Scientist: The starting design is a nanobody against a YCII-related domain-containing protein.

The target sequence is: MDARQQLYLAVFVGSKDSAPMKAWLALSEDERRARERDGMAAWHAWVDRHREAIVELGGPLGKTKRIDTRGVADTANALGAFTIVRAASHDAAAALFEGHPHFTLFPGEAVEVMPILPVPGM

The nanobody sequence is: QLQLQESGPGLVKPSETLSLTCTVSGGSVNDERYAWGWIRQPPGKGLEWIGHIDHSGDRLYNPSLENRVTISVDTSKNQFSLKLSSVTAADTAVYYCARYFGRPDDSFFPFIYYRGQGTLVTVSS

This is the structural model for those sequences.
């Protein structure tokens, strides 16, 4: 096992107001159910195919609290779910998510992948 | 420390009903965050999602199987189950129970969270 492989955070991005979501809501109920069934199957296949790279499968993200100098407030963002992967490079990490059902079958917008950088002095 | 344990007969005769139970420990089948379901892998083939059921009893099944599949929950035993009717040799597979995030109505971010070790079911005379 190469100890030099880097960890990457992948964030599944989407929102209720996105173009993919609008197109999704325009589908018939039968068309949406078919997309859901195909999407579930494709997502299972994706996880199985990349099992060795997935460090933390992650999960959907719930409601957002924002904390700043004004205190705590409810807010929203476009962050829907996350996964943590290992890869030899940023390009290799991104390639794992090409064609992902999040945006090809489900009405997600994108997957954004960024390295998890080491904390200085660690 | 979630554990999912499949149980049931390893051999089923053609035309009969395959019946499996998953016992959940380290979590609750009533947890509204999750849905509970089944996946199978026929010999030499990829994983096939069978279906799942959430805390409210809403079910979603693979269209290729849906007329033969029933998934149920027994909250008193913290278990959920699979019945697949009218089996043939094509239904021979390793069967896994699994925990999913439920299908949120507004987000549609389905996500596999965890699956059990699997149990082989052979359909043979």
């Amino acid at each position: 096992m190469d100890a030099r492989q880097q960890l990457y955070l992948a964030v599944f991005v989407g929102s209720k107001d996105s173009a993919p979501m609008k197109a999704w809501l325009a589908l018939s109920e039968d068309e949406r159910r078919a997309r859901e069934r195909d999407g579930m199957a494709a997502w299972h296949a994706w996880v199985d195919r990349h099992r060795e790279a997935i460090v933390e499968l992650g999960g959907p993200l719930g409601k957002t609290k924002r904390i700043d100098t004004r205190g705590v407030a409810d807010t929203a963002n476009a962050l829907g779910a996350f996964t943590i992967v290992r890869a030899a490079s940023h390009d290799a990490a991104a390639a794992l998510f090409e064609g992902h059902p999040h945006f090809t079958l489900f009405p997600g917008e994108a997957v954004e992948v960024m390295p998890i950088l080491p904390v200085p002095g660690m | 420390q979630l554990q999912l344990q499949e149980s049931g007969p390893g051999l089923v005769k053609p035309s009969e009903t395959l019946s499996l139970t998953c016992t959940v420990s380290g979590g609750s089948v009533n947890d509204e965050r999750y849905a509970w379901g089944w996946i199978r892998q026929p010999p030499g083939k990829g994983l096939e999602w069978i279906g799942h059921i959430d805390h409210s009893g809403d079910r979603l099944y693979n269209p290729s199987l849906e007329n033969r599949v029933t998934i149920s929950v027994d909250t008193s035993k913290n278990q959920f189950s699979l019945k697949l009717s009218s089996v043939t040799a094509a239904d021979t597979a390793v069967y896994y129970c699994a925990r999913y995030f439920g299908r949120p109505d507004d987000s549609f971010f389905p996500f596999i969270y965890y699956r059990g070790q699997g149990t082989l079911v052979t359909v043979s005379s």

How does it sit on the target?

Colleague: Every structure and outcome here is computed, and none is measured. Numbering runs sequentially along each chain, with no antibody scheme.

The binder's framework and CDR2 lie against a helical face of the target. Binder I39 touches target H44, binder W49 spans target R37, M40 and H44, and binder E66 forms a salt bridge with target R37. CDR3 meets the same face at target E36, M40, W43 and H44, and reaches the target loops carrying L57, P60, F106 and P107. This design is our first incumbent, the best so far, on which substitutions are made.

Scientist: Suppose F to Y at position 101 is introduced into the binder. What happens to its binding?

Colleague: Little change is predicted. This CDR3 ring rests on target P60 with or without the hydroxyl, so the site seems to accept either. Binder R59 also gains a backbone hydrogen bond to target R33, but the incumbent stays.

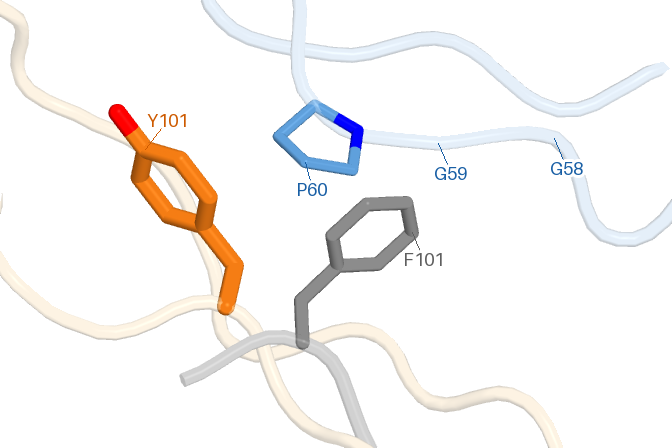
F to Y at position 101, with the old side chain in gray, the new one in orange, and target G58, G59 and P60 in blue. These views use one predicted model apiece and draw its polar contacts as dashes; the description keeps to bonds found in a majority of the models.

Scientist: Is binding preserved, improved or reduced following Y to F at position 100 and F to Y at position 108?

Colleague: Reduced, the prediction says, so neither is kept. Binder Y100 lies against target M40 and H44 and hydrogen-bonds to H44, while binder F108 touches target M21 and P107. The new design has no reliable pose. Phenylalanine lacks the hydroxyl that probably makes that hydrogen bond, but this pair alone cannot assign the blame.

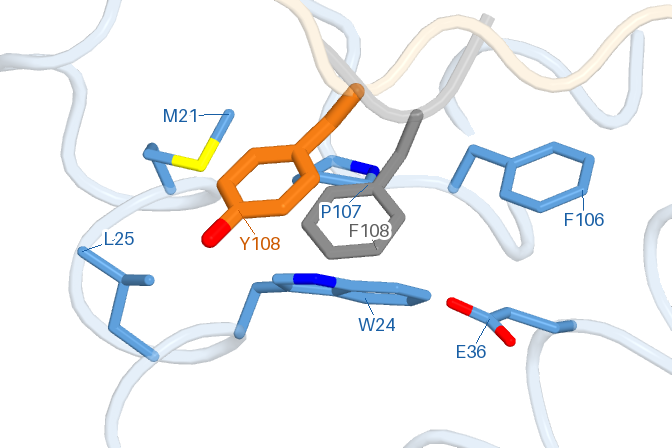
F to Y at position 108, shown with target M21, W24, F106 and P107.

Scientist: What are Y to R at position 100 and I to M at position 112 likely to do to binding?

Colleague: They are expected to diminish it, and the incumbent stands. Arginine replaces the ring at target M40 and H44 with a flexible, charged chain, and methionine replaces the branched side chain touching target L57. Either could loosen the fit, but the modelled complex is too uncertain to show how.

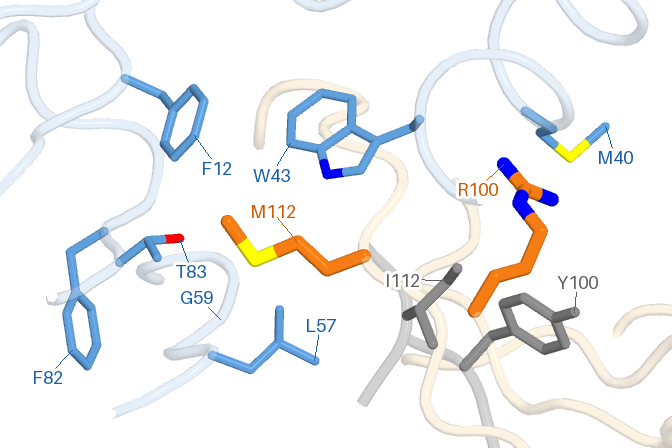
I to M at position 112 and Y to R at position 100, with target F12, M40, W43 and L57.

Scientist: Suppose the binder takes H to F at position 52 and D to S at position 106. What happens?

Colleague: Binding is predicted to weaken, so both are dropped. In the incumbent, H52 of CDR2 touches target M40, and D106 of CDR3 touches target K16. Phenylalanine is larger than histidine and cannot hydrogen-bond as it does, while serine removes a negative charge beside a lysine. Without a trustworthy pose, these remain possible reasons only.

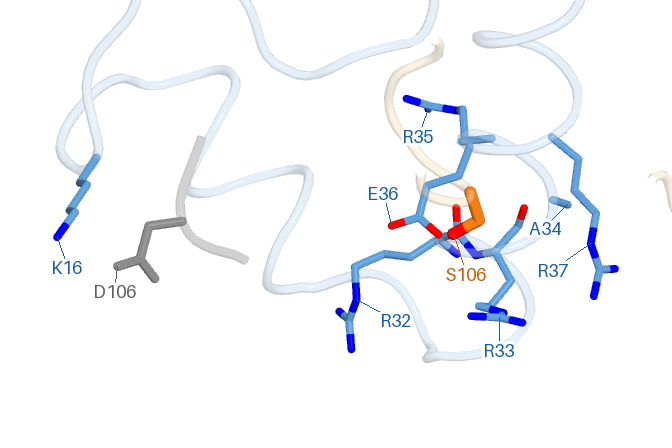
D to S at position 106, with the variant laid onto the incumbent's pose and target K16, R33, E36 and R37 drawn.

Scientist: With F to Y at position 108 alone, is binding preserved, improved or reduced?

Colleague: Preserved, as modelled, and the incumbent is unchanged. The ring trades target M21 and P107 for target F106, so it still has a nonpolar partner. That suggests the earlier loss with this substitution comes from its companion, Y to F at position 100, or from the combination.

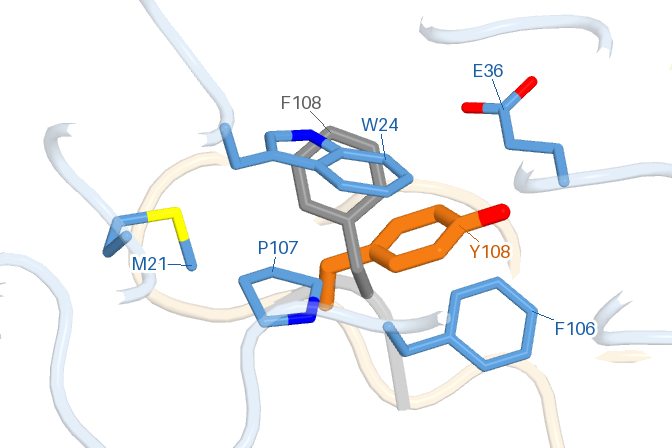
F to Y at position 108, with target M21, W24, E36, F106 and P107.

Scientist: What are L to F at position 60 and Y to R at position 100 likely to do?

Colleague: They likely diminish predicted binding, and neither carries forward. Binder L60 in CDR2 leans on target R37, and binder Y100 on target M40 and H44, but their replacements cannot be placed with confidence. Every design so far that replaces Y100 fares worse, which hints that it matters, although it never changes alone.

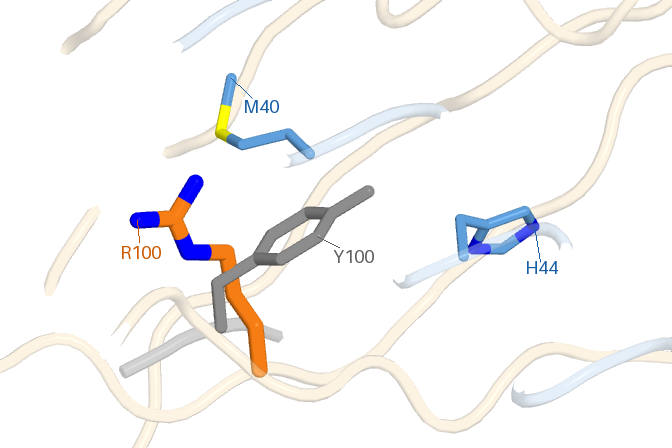
Y to R at position 100, with target M40 and H44.

Scientist: Suppose we introduce P to D at position 110 and I to L at position 112. What happens to binding?

Colleague: It is expected to weaken, so the incumbent remains. Binder P110 sits against target W43 and F106, and binder I112 against target L57. No dependable pose emerges for the pair. Putting aspartate among aromatic rings could be costly, because its charge prefers water, but leucine's different shape may also contribute.

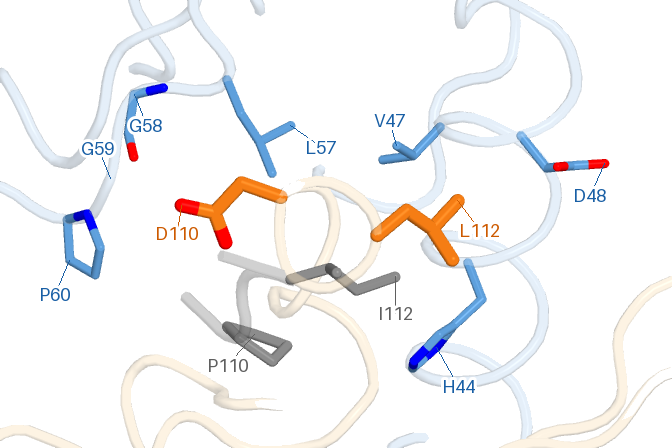
I to L at position 112 and P to D at position 110, laid onto the incumbent's pose, with target H44, V47, L57 and P60.

Scientist: Is binding preserved, improved or reduced after L to Y at position 60 and F to L at position 111?

Colleague: The computed binding is reduced, and both are set aside. Binder L60 contacts target R37, and binder F111 contacts target W43. Leucine would offer that tryptophan less flat surface, and tyrosine adds bulk beside the arginine. The new arrangement is uncertain, and the two effects cannot be separated.

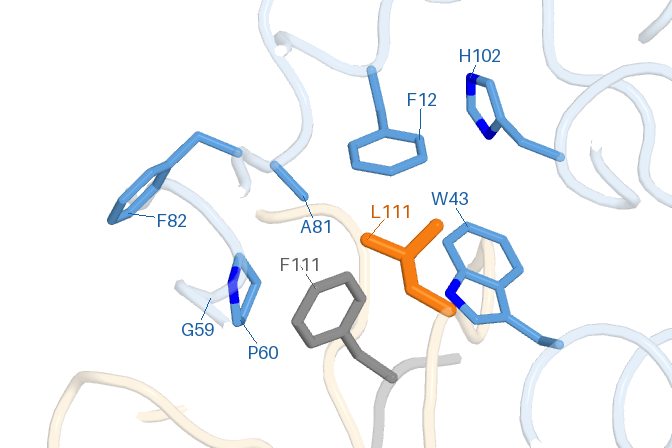
F to L at position 111, with target F12, W43, P60 and F82.

Scientist: What's F to K at position 108 likely to do to binding?

Colleague: Diminish it, by the prediction, so the binder keeps F108. Its ring touches target M21 and P107, whereas the lysine design finds no convincing placement. Since tyrosine is tolerated here, I infer that this nonpolar patch suits a ring better than a charged chain.

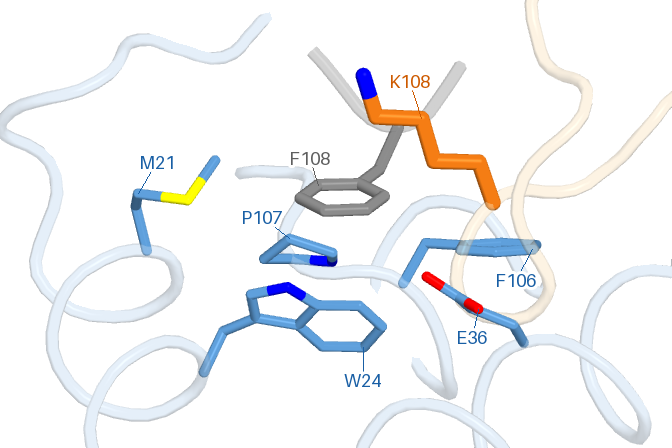
F to K at position 108, laid onto the incumbent's pose, with target M21, W24, F106 and P107.

Scientist: Suppose F to Y at position 101 comes with I to F at position 112. What happens?

Colleague: Binding is predicted to improve, and this design becomes the incumbent. Binder Y101 stays on target P60. Where binder I112 reaches only target L57, F112 meets the target loop from L57 to P60, strand residues F12 and A81, and helical W43. Binder R59 gains a backbone hydrogen bond to target R33, while packing is lost between binder R103 and target E36, and between binder P110 and target W43.

The substitution at 101 does little alone, so F112 probably supplies the gain, its larger ring filling a mostly nonpolar pocket.

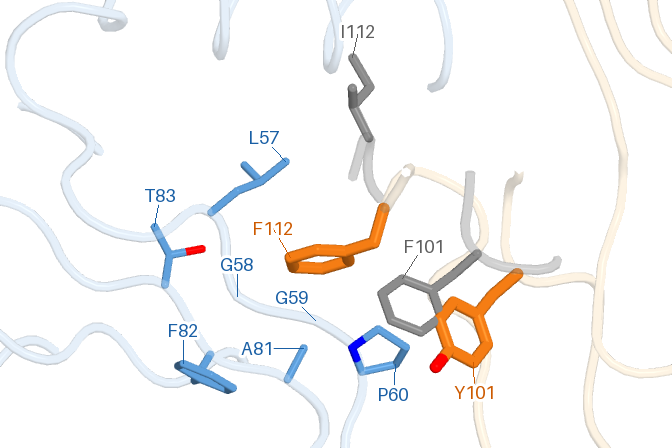
I to F at position 112 and F to Y at position 101, with target L57, G58, G59, P60 and A81.

Scientist: On that incumbent, is binding preserved, improved or reduced following P to A at position 110 and Y to P at position 113?

Colleague: Improved, according to the prediction, and both join the incumbent. Binder P110 rests on target F106, whereas A110 only grazes target M40. Binder Y113 lies against target H44, which P113 hardly reaches. Binder L47 gains a backbone hydrogen bond to target D48, but binder F111 loses one to target W43, along with its contact with target F106.

These contacts don't explain the gain. Moving a proline may favor a more suitable CDR3 shape, but that is conjecture, and neither substitution can take the credit alone.

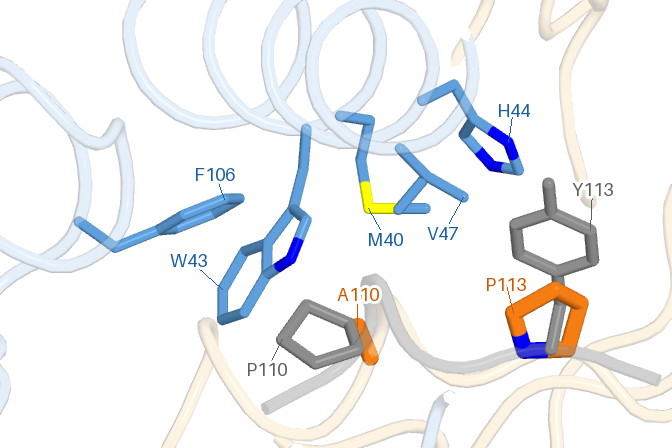
Y to P at position 113 and P to A at position 110, with target M40, W43, H44, V47 and F106.

Scientist: What's F to Y at position 112 likely to do?

Colleague: It is expected to diminish binding greatly, so F112 stays. That binder ring is surrounded by target F12, W43, A81 and the loop from L57 to P60, and with tyrosine there is no reliable pose. The pocket may lack both the room for a hydroxyl and a partner to repay its loss of water. The same addition is tolerated at binder position 101, so its cost seems to depend on the surroundings.

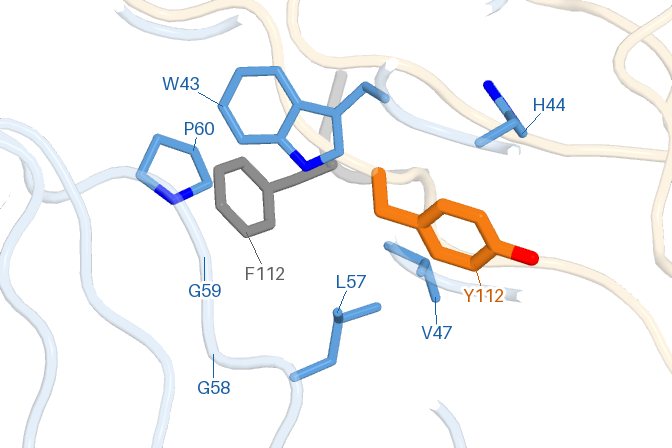
F to Y at position 112, with target W43, L57, G58, G59 and P60.

Scientist: Suppose the present incumbent takes Y to F at position 100 and F to Y at position 108. What happens?

Colleague: Predicted binding weakens sharply, and neither is retained. Binder Y100 still touches target M40 and hydrogen-bonds to target H44, but binder F108 now lies against target G80 and H102. The new design cannot be positioned with any certainty. Losing the hydrogen bond is again a plausible cause, though the earlier tolerance of tyrosine at 108 may not hold among these different neighbors.

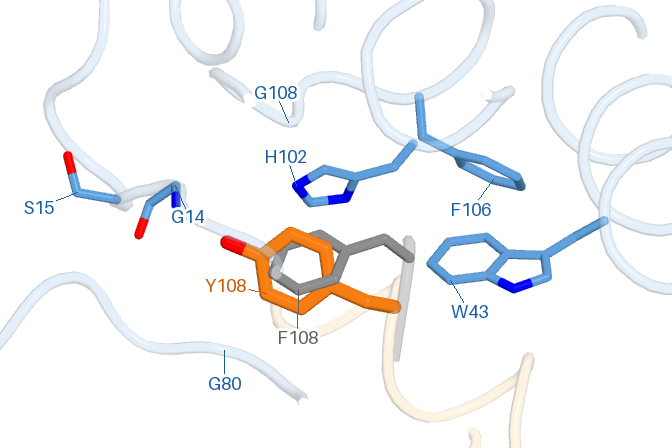
F to Y at position 108, with target G14, G80, H102 and F106.

Scientist: Is binding preserved, improved or reduced following L to R at position 60?

Colleague: Greatly improved, as modelled, making this the new incumbent. Binder L60 touches target R33, E36 and R37, all charged. R60 concentrates on target E36, lying against it and forming a salt bridge. The pose also shifts. Binder L47 gains contact with target H44 and A45 but loses its backbone hydrogen bond to target D48, and binder W49 exchanges target A41 and H44 for E36. The charge pairing is a likely reason for the gain, perhaps helped by that resettling.

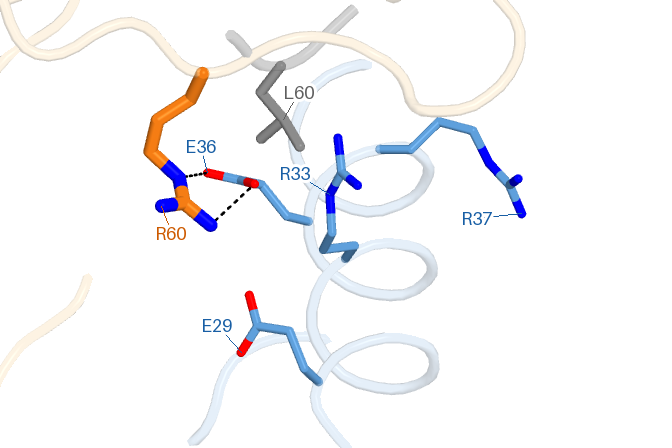
L to R at position 60, with target E29, R33, E36 and R37.

Scientist: What are R to E at position 60 and F to T at position 112 likely to do?

Colleague: They are predicted to diminish binding severely, so the incumbent holds. The binder adopts a different pose, in which E60 has no stable contact in place of the salt bridge to target E36. Binder T112 is out of the pocket that F112 fills, touching target W24 and hydrogen-bonding to target E36 instead. Charge repulsion and the loss of the ring could both contribute.

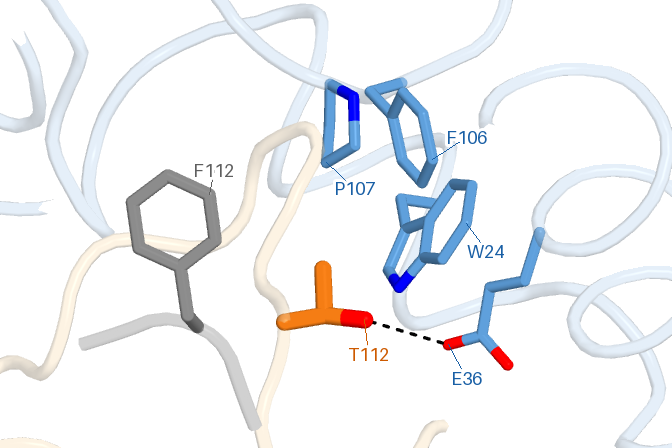
F to T at position 112, with the old binder laid onto the new pose and target W24, E36, F106 and P107 drawn.

Scientist: Which design is best overall?

Colleague: The one carrying L to R at position 60, F to Y at position 101, P to A at position 110, I to F at position 112 and Y to P at position 113. It is predicted to bind far better than the starting design, and its interface is modelled with confidence.

Its sequence is: QLQLQESGPGLVKPSETLSLTCTVSGGSVNDERYAWGWIRQPPGKGLEWIGHIDHSGDRRYNPSLENRVTISVDTSKNQFSLKLSSVTAADTAVYYCARYYGRPDDSFFAFFPYRGQGTLVTVSS

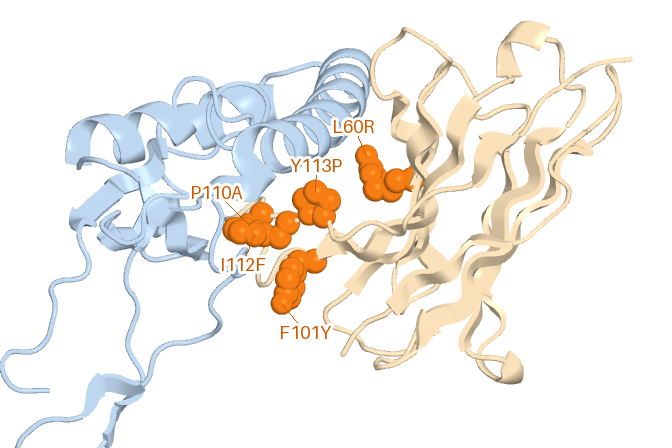
The whole final complex, with the target in pale blue, the binder in pale orange and the side chains that differ from the start as orange spheres.

Scientist: So what does this target want from a binder?

Colleague: The predictions favor an aromatic CDR3 flanked by charge pairs. The clearest preferences are phenylalanine at binder position 112, in the pocket formed by target F12, W43, L57 and their neighbors, and arginine at binder position 60, opposite target E36. They also favor keeping binder Y100 against target M40 and H44, and taking binder A110 and P113 together, though that evidence comes only from paired substitutions.

In the final model, binder F108 touches target F12, G80 and H102, binder F109 covers target M21, W24, F106 and P107, and binder F111 meets target M40, W43 and F106. Either phenylalanine or tyrosine seems to serve at binder position 101, on target P60. The framework supports these contacts, with binder I39, L47 and W49 along the helical face and salt bridges from binder E66 to target R33 and from binder R115 to target D48.

The predictions disfavor tyrosine at binder position 112 and lysine at 108. Less directly, they argue against replacing Y100, putting aspartate at 110, or combining an acid at 60 with a small polar residue at 112. What they favor most is a plain nonpolar ring in the pocket and a positive charge facing target E36.